Researcher: The target is anaerobic ribonucleoside-triphosphate reductase activating protein from Pseudomonadota: MKDVFIPIEPEVKDKPAEELLVGGVTRMTTIDFPDCLSAVVFIKGCPWKCVYCQNEDLQSREMNEGDGYVSWEYIDHFLDRRKGLIDGVVFSGGEPCVDPALPDAIKRVKEKGYKIGLHTGGMYPRRLRAILPYLDWVGLDIKAPLSDEAAYEKVVRRKGAAAKVRSSLEMLLEAGVSIETRTTVHPEYHTEEQILQLARELSDAGIETYALQIYRQPRGLPEEHLLERVGSDYPHEETLKTLESLFKKFIYRRS

The starting binder is a nanobody, numbered sequentially along its chain: EVQLVESGGGVVQPGGSLRLSCAASGFFSGFYLMYWYRQAAGIERELIASIFDDDTTRYVDSVKGRFTISRDNSENTMYLQMNSLRAEDTGLYYCTAYEEYEGESGLIKLKKYWGQGTLVTVSS

This is the structural model for those sequences.
């Protein structure tokens, strides 16, 4: 199978939630689902190999000895105990839409009375369409200007990624689901002109909420997998002011 | 290092009873979730009962009403009371336990421990 021709949306039969591959959970967070005290379920697997992936240990679908495991039975019981204490559950990880058990898992969590959030790169528009009626909020990663397939490929290391993300974005906007678009940026991969280009594309498409996130070195990776730390001079204040002017809500995350 | 040790297996006649124990051989805190599995010859390992740290229990239909899982947290020991035993209950019985831990990224994960198994034979 060639990397450049890997089918992103193979036809896959749904599986029961018991088969969901979960690499870990966050039991409570205030920052992963706006205005919603939530838990996060981190699903294993991602078809991309982004140059600055924050969750490399979640890219594989394999159950390795060092990865840890979280059973659906744990999640099901945990959520039953947290009724009335948290409001939502976010599905995140690598790419949640890779997992054929995701639709059933979302349905069962929704049936418990939780709001449903999704963190996604948008690479599976058809799978996203199947779960869309259950979603209350989506965090959509935008890796590069959507009109620039080469810039997208440079970041995610897969051809055709921007087209898939455009399709997912259009679908989310048409459905009217609450959405935050966000980009993690690093000067080796994103010039300030590219940041402004992608931001204008999102603003023109009707996106109201955009988050700019500065690359931070992930823990637990070998030094050769790390990009240089981003200095305080990127992006310049003028770029931040322009971004603030383009969106009803602009969020700036620098750690 | 924590190890799980099963005991209480043996030979029993149909309709009889056995009580299995699963004890931790080292000190650990906070098993969140513990299971009993069984494996008959030529069959995949089957989950039969589970118990959570709040004493919530779950059973597969084939053992409901006959088997009772319990735990004694002060002794780090889990039990399986098996009543009304049938020939099809014959097999190797394993306990497992899951300990919550926080990985380097801050995510809660489970670490799994297995016992070596104890043999239950139901025959005349």
């Amino acid at each position: 199978m060639k990397d450049v021709f890997i089918p992103i949306e193979p036809e896959v039969k749904d599986k029961p939630a018991e088969e969901l591959l979960v690499g870990g959970v966050t039991r409570m967070t205030t920052i992963d689902f706006p205005d919603c005290l939530s838990a996060v379920v981190f699903i294993k697997g991602c078809p991309w190999k982004c140059v600055y992936c924050q969750n490399e240990d979640l890219q594989s679908r394999e159950m390795n000895e060092g990865d840890g495991y979280v059973s659906w039975e744990y999640i099901d019981h945990f959520l039953d105990r947290r009724k009335g204490l948290i409001d939502g559950v976010v599905f995140s990880g690598g790419e949640p839409c890779v997992d054929p058990a995701l639709p059933d898992a979302i349905k069962r969590v929704k049936e418990k009375g939780y709001k449903i959030g999704l963190h996604t790169g948008g690479m599976y528009p058809r799978r996203l369409r199947a779960i869309l009626p259950y979603l209350d909020w989506v965090g959509l990663d935008i890796k590069a200007p959507l009109s620039d397939e080469a810039a997208y490929e440079k970041v995610v290391r897969r051809k055709g990624a921007a087209a898939k993300v455009r399709s997912s974005l259009e679908m989310l906007l048409e459905a009217g689901v609450s959405i935050e678009t966000r980009t993690t940026v690093h000067p080796e991969y994103h010039t300030e002109e590219q940041i402004l280009q992608l931001a204008r594309e999102l603003s023109d498409a009707g996106i109201e909420t955009y988050a700019l996130q500065i690359y931070r070195q992930p823990r637990g990776l070998p030094e050769e997998h790390l990009l240089e730390r981003v200095g305080s001079d990127y992006p310049h204040e003028e770029t931040l002011k322009t971004l603030e002017s383009l969106f009803k809500k602009f969020i700036y995350r620098r750690s | 290092e924590v190890q799980l040790v099963e005991s209480g297996g043996g030979v029993v006649q149909p309709g009889g009873s056995l009580r299995l124990s699963c004890a931790a051989s080292g000190f650990f805190s906070g098993f969140y979730l513990m299971y009993w599995y069984r494996q008959a010859a030529g069959i995949e390992r089957e989950l039969i009962a589970s118990i959570f740290d709040d004493d919530t229990t779950r059973y597969v239909d084939s053992v409901k009403g006959r088997f009772t899982i319990s735990r004694d947290n002060s002794e780090n020991t889990m039990y399986l009371q098996m009543n009304s035993l049938r020939a099809e209950d014959t097999g190797l019985y394993y306990c497992t336990a899951y300990e919550e831990y926080e990985g380097e990224s801050g995510l809660i994960k489970l670490k799994k421990y297995w016992g070596q198994g104890t043999l239950v034979t139901v025959s005349s």

Modeller: All structures and binding changes here are computed predictions, not measurements.

Researcher: The first mutant changes the binder's threonine 56 to alanine and glutamate 100 to aspartate. Thr56 rests against target His77, while Glu100 forms a salt bridge with target Arg27 and both packs against and hydrogen-bonds to Tyr74.

Modeller: The modelled interaction gets weaker. Asp100 keeps the polar contacts but loses the packing, and Ala56 hardly reaches target His77. Either shortening could be responsible.

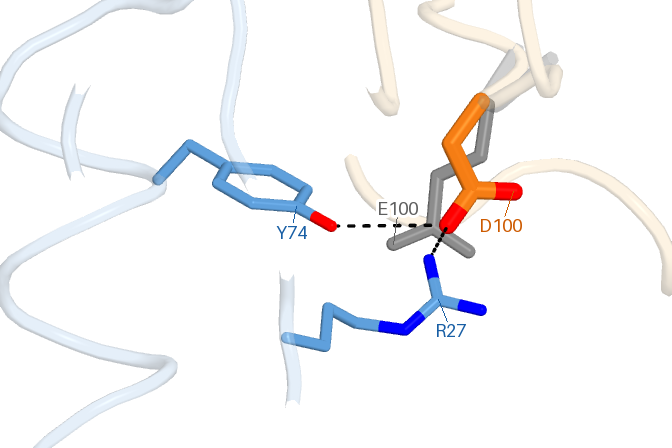
Glutamate 100 to aspartate, with the old side chain gray, the new one orange, and target Arg27 and Tyr74 blue. Only one of the repeated predictions is pictured each time, with dashes for its possible hydrogen bonds; the description keeps to bonds found in a majority of the models.

Researcher: From the starting design again, what about aspartate 53 to asparagine and lysine 112 to arginine? Asp53 in CDR2 pairs with target Arg81; Lys112 in CDR3 has no stable contact.

Modeller: Predicted affinity rises, making this the current lead. Asn53 gives up the salt bridge, Arg112 makes no lasting contact, and binder Tyr32 gains packing against target His77. These contacts don't readily explain the gain.

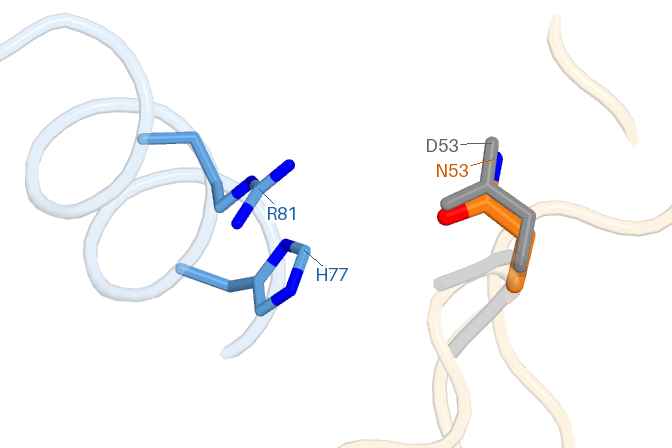
Aspartate 53 to asparagine, with target His77 and Arg81.

Researcher: And threonine 56 to leucine with isoleucine 108 to valine? Thr56 meets target His77. Ile108 in CDR3 lies against target Val25 and Arg27, with a backbone hydrogen bond to Val25.

Modeller: The pair is predicted to be harmless, but isn't kept. Leu56 only grazes target His77 and Arg81. Val108 preserves isoleucine's contacts, probably because it is similarly branched and nonpolar.

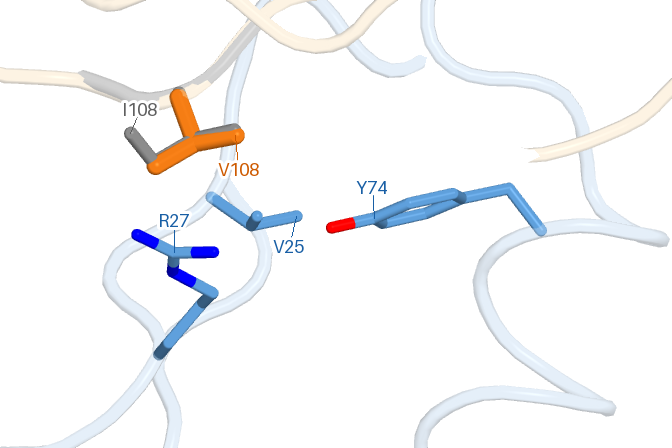
Isoleucine 108 to valine, with target Val25, Arg27 and Tyr74.

Researcher: Suppose isoleucine 108 to valine comes with phenylalanine 52 to serine. That CDR2 ring sits against Glu73 and His77 on a target helix.

Modeller: Predicted affinity falls sharply, and no reliable pose emerges. Since Val108 is tolerated in the previous mutant, losing the ring's broad surface is the likelier cause.

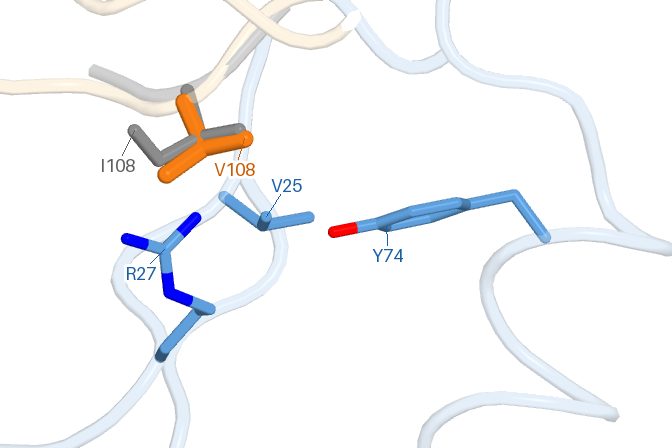
Isoleucine 108 to valine, beside target Val25, Arg27 and Tyr74.

Researcher: What of glycine 106 to tyrosine and leucine 107 to isoleucine in CDR3? Gly106 brushes target Arg219, and Leu107 covers the target's strand residues Gly24 and Phe42.

Modeller: Together they are predicted to be harmful. Ile107 keeps both contacts, Tyr106 skims target Val25 through Arg27, and binder Ile108 loses its packing against Val25. The loop may need glycine's flexibility or leucine's shape.

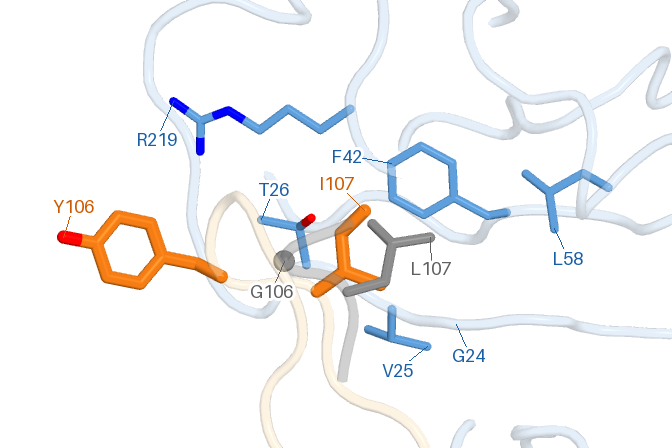
Leucine 107 to isoleucine and glycine 106 to tyrosine, with target residues including Gly24, Val25, Phe42 and Arg219.

Researcher: How about serine 105 to glutamate with glycine 106 to aspartate? Both original residues lightly touch target Arg219, and Ser105 also brushes Asp57.

Modeller: Predicted affinity falls. Glu105 gains a salt bridge to target Arg216 and a hydrogen bond to Arg219's backbone, but binder Ile108 again loses its packing on target Val25. Both mutants replacing Gly106 share that loss, suggesting glycine helps seat the loop.

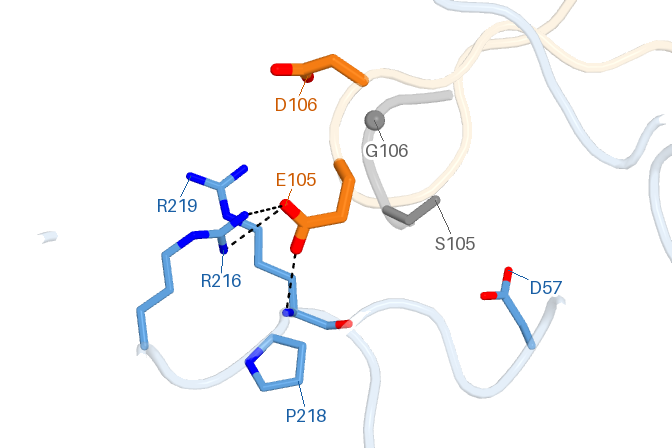
Serine 105 to glutamate and glycine 106 to aspartate, with target Asp57, Arg216, Pro218 and Arg219.

Researcher: Next is asparagine 53 to histidine with glutamate 100 to leucine. Asn53 just reaches target His77, while Glu100 engages Arg27 and Tyr74.

Modeller: The modelled interaction gets much weaker. His53 has no stable partner. Leu100 still lies against target Tyr74 but cannot form the salt bridge or hydrogen bond, which plausibly explains part of the drop.

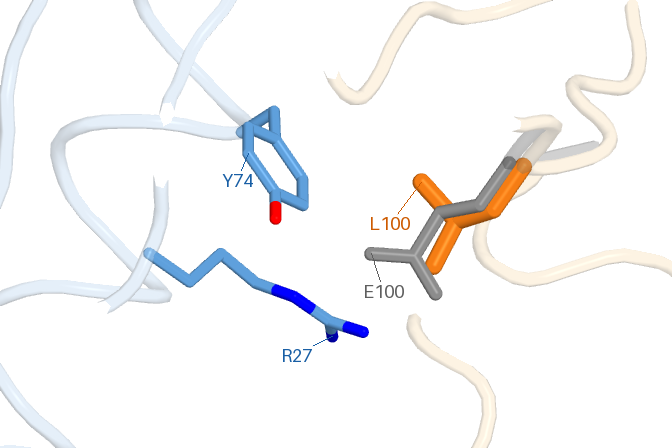
Glutamate 100 to leucine, with target Arg27 and Tyr74.

Researcher: In CDR1, what do tyrosine 32 to aspartate and leucine 33 to asparagine do? Tyr32 packs against target Tyr74 and His77, hydrogen-bonding to the latter. Leu33 grazes target Ser71, Glu73 and Tyr74.

Modeller: They are predicted to be very harmful. Despite new contacts elsewhere, Asp32 loses hold of the target and Asn33 scarcely meets its Tyr74. Small polar side chains probably cover this aromatic patch poorly.

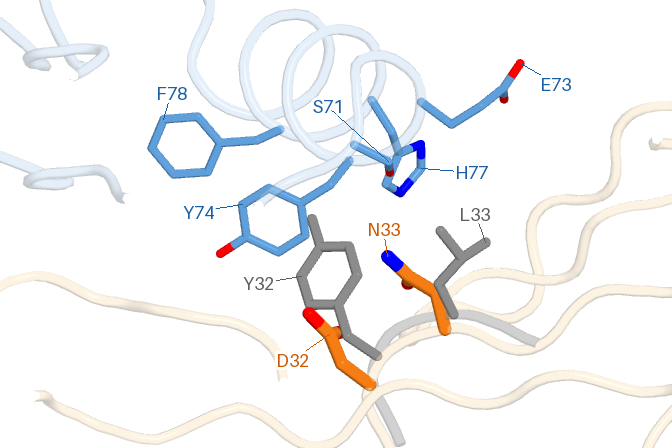
Tyrosine 32 to aspartate and leucine 33 to asparagine, with target Ser71, Glu73, Tyr74, His77 and Phe78.

Researcher: Take phenylalanine 52 to glutamine and leucine 107 to threonine. Phe52 covers target Glu73 and His77, and Leu107 covers Gly24 and Phe42.

Modeller: Predicted affinity falls steeply. There is no trustworthy pose to inspect, but making two nonpolar packing residues polar could undermine both patches.

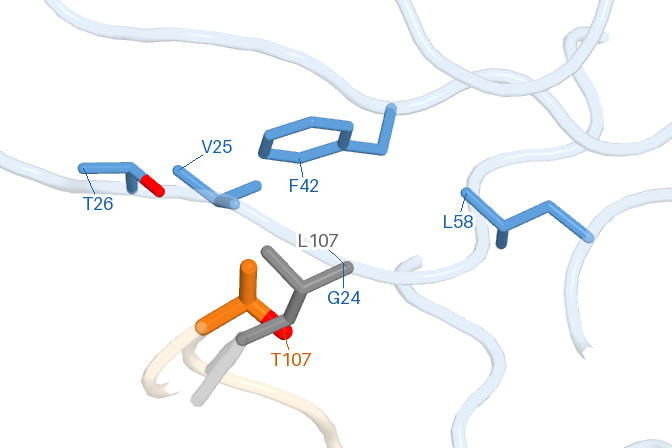
Leucine 107 to threonine, with target Gly24, Val25, Thr26, Phe42 and Leu58.

Researcher: And leucine 33 to tyrosine with leucine 110 to aspartate? Leu33 sits loosely by the target helix. Leu110 contacts target Tyr69, Val70 and Tyr74, with a backbone hydrogen bond to Tyr69.

Modeller: This gives a far weaker modelled interaction. Tyr33 hydrogen-bonds to target Ser71 and packs against it and Tyr74, but Asp110 retains only the backbone bond. A charge on that nonpolar surface probably costs more than Tyr33 could add.

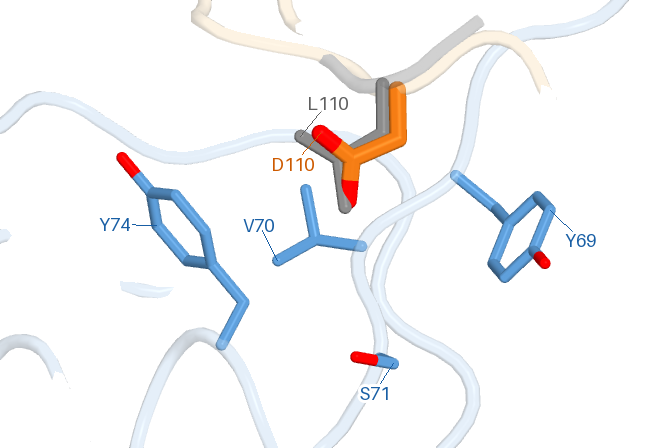
Leucine 110 to aspartate, with target Tyr69, Val70, Ser71 and Tyr74.

Researcher: What about tyrosine 101 to asparagine and glutamate 104 to isoleucine? Tyr101 skims target Asp67 and Gly68, and Glu104 skims Arg219 and Gly220.

Modeller: The modelled interaction weakens. Neither replacement holds a contact, and packing on target Val25 passes from binder Ile108 to Leu107. The loop may shift, but the cause is unclear.

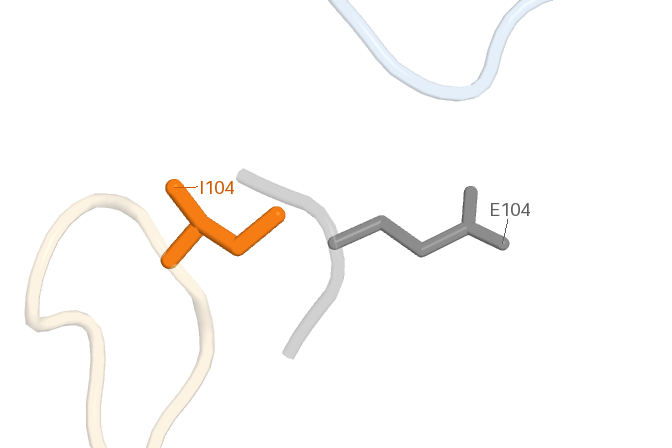
Glutamate 104 to isoleucine, with the old binder overlaid on the new pose and no target residue close enough to draw.

Researcher: How does glutamate 100 to leucine fare with isoleucine 108 to valine? Both original residues contact target Arg27, with Glu100 also on Tyr74 and Ile108 on Val25.

Modeller: Predicted affinity falls. Leu100 lacks glutamate's polar contacts, and Val108 keeps its backbone bond but no longer packs against target Val25. Given valine's earlier tolerance, losing glutamate is the stronger suspect.

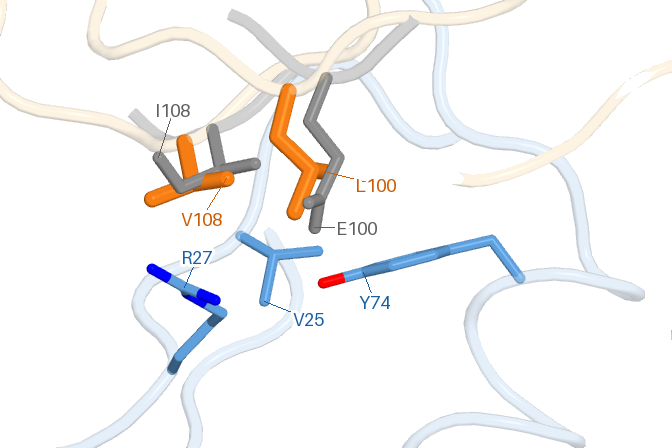
Isoleucine 108 to valine and glutamate 100 to leucine, with target Val25, Arg27 and Tyr74.

Researcher: Consider phenylalanine 52 to glutamine with arginine 58 to lysine. Along the target helix, Phe52 meets Glu73 and His77, and Arg58 pairs with Asp76.

Modeller: The combination is predicted to be very harmful. Gln52 hydrogen-bonds to target Glu73 and His77 but packs only against His77, and Lys58 loses the salt bridge. Every mutant replacing Phe52 fares badly, suggesting hydrogen bonds are no substitute for its ring.

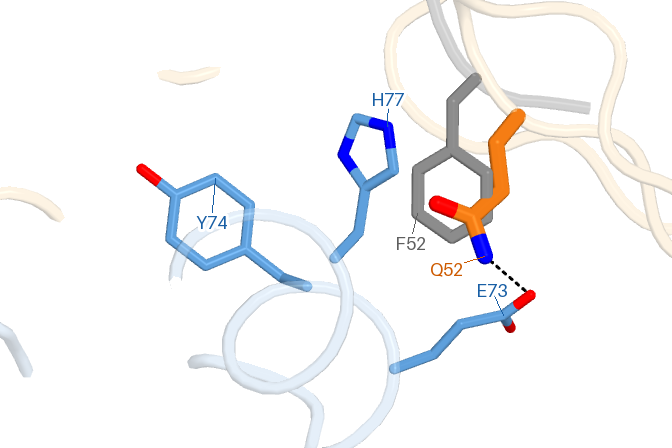
Phenylalanine 52 to glutamine, with target Glu73, Tyr74 and His77.

Researcher: What happens with leucine 33 to isoleucine and tyrosine 98 to glutamate? Leu33 grazes target Ser71, Glu73 and Tyr74, and Tyr98 in CDR3 has no stable contact.

Modeller: Predicted affinity rises greatly, and this becomes the current lead. Ile33 settles against target Glu73 and Tyr74. Glu98 hydrogen-bonds to target Tyr69 and Ser71, and binder Arg112 now bonds to Tyr69 too, with both lying against that tyrosine. Closer packing and new polar contacts may each contribute, though neither mutation is tested alone.

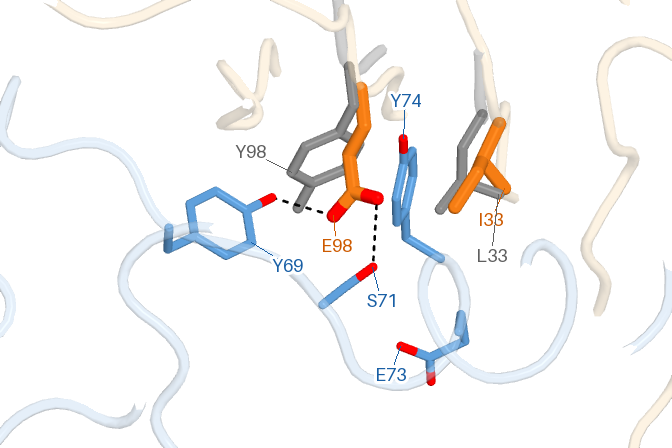
Leucine 33 to isoleucine and tyrosine 98 to glutamate, with target Tyr69, Ser71, Glu73 and Tyr74.

Researcher: On that lead, what about glutamate 100 to leucine and leucine 110 to tryptophan? Glu100 holds target Arg27 and Tyr74, while Leu110 spans Tyr69 through Ser71 and Tyr74.

Modeller: The modelled interaction gets much weaker. Leu100 loses steady contact, Trp110's backbone bond moves from target Tyr69 to Gly68, and binder Glu98 lets go of Tyr69. Tryptophan's bulk may displace the loop, compounding the missing salt bridge.

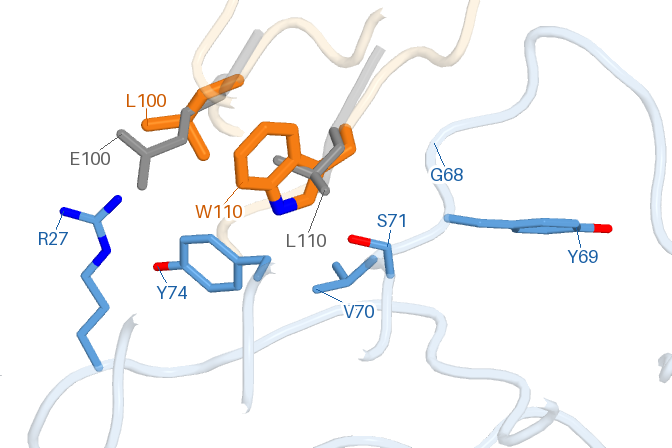
Leucine 110 to tryptophan and glutamate 100 to leucine, with target residues including Arg27, Gly68, Tyr69 and Tyr74.

Researcher: And arginine 58 to lysine with isoleucine 108 to valine? Arg58 now pairs with target Asp76 and Asp80, and Ile108 still rests on Val25 and Arg27.

Modeller: Predicted affinity is about unchanged, so the current lead stays. Lys58 keeps the salt bridge to target Asp76, and Val108 keeps its backbone bond and packing on target Arg27. Those apparently suffice, which further implicates Gln52 in the earlier Lys58 mutant.

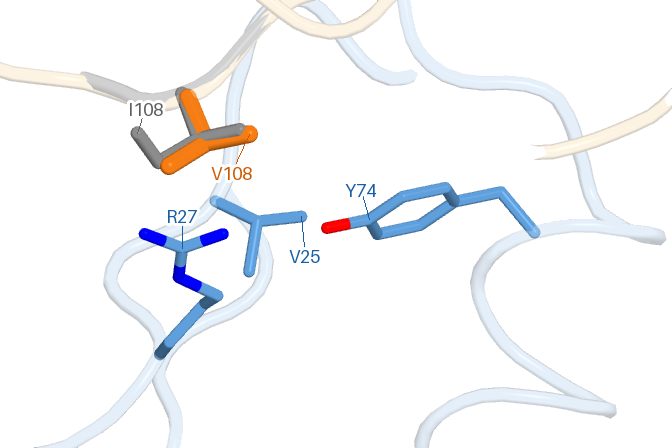
Isoleucine 108 to valine, near target Val25, Arg27 and Tyr74.

Researcher: Which design is best overall?

Modeller: The one combining aspartate 53 to asparagine, lysine 112 to arginine, leucine 33 to isoleucine and tyrosine 98 to glutamate. Its interface is confidently modelled, and its predicted affinity is far above the starting design's: EVQLVESGGGVVQPGGSLRLSCAASGFFSGFYIMYWYRQAAGIERELIASIFNDDTTRYVDSVKGRFTISRDNSENTMYLQMNSLRAEDTGLYYCTAEEEYEGESGLIKLKRYWGQGTLVTVSS

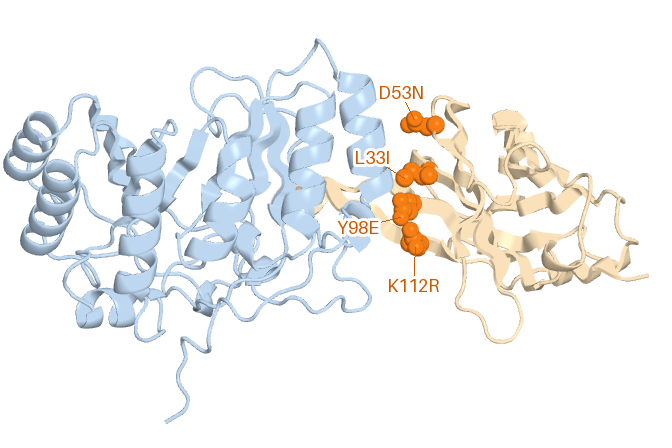
The final complex, with the target pale blue, the binder pale orange and side chains that differ from the start as orange spheres.

Researcher: What does this target want from a binder?

Modeller: Against Glu73, Tyr74 and His77 on the target helix, the predictions favor aromatic residues at binder positions 32 and 52 and isoleucine at 33. Complementary charges sit alongside: binder Asp54 faces target Arg81, and arginine or lysine at 58 faces target Asp76.

In CDR3, they favor Glu100 for target Arg27 and Tyr74, and Glu98 with Arg112 around target Tyr69. Leucines at 107 and 110 and isoleucine or valine at 108 supply nonpolar packing, while the loop's backbone pairs with target Val25 and Tyr69.

The predictions argue against small or polar replacements at binder positions 32, 52 and 107, a shorter or nonpolar residue at 100, charge or bulk at 110, and replacing Gly106, though all of this is inferred from paired mutations. Added hydrogen bonds or salt bridges do not ensure a predicted gain when existing packing is lost.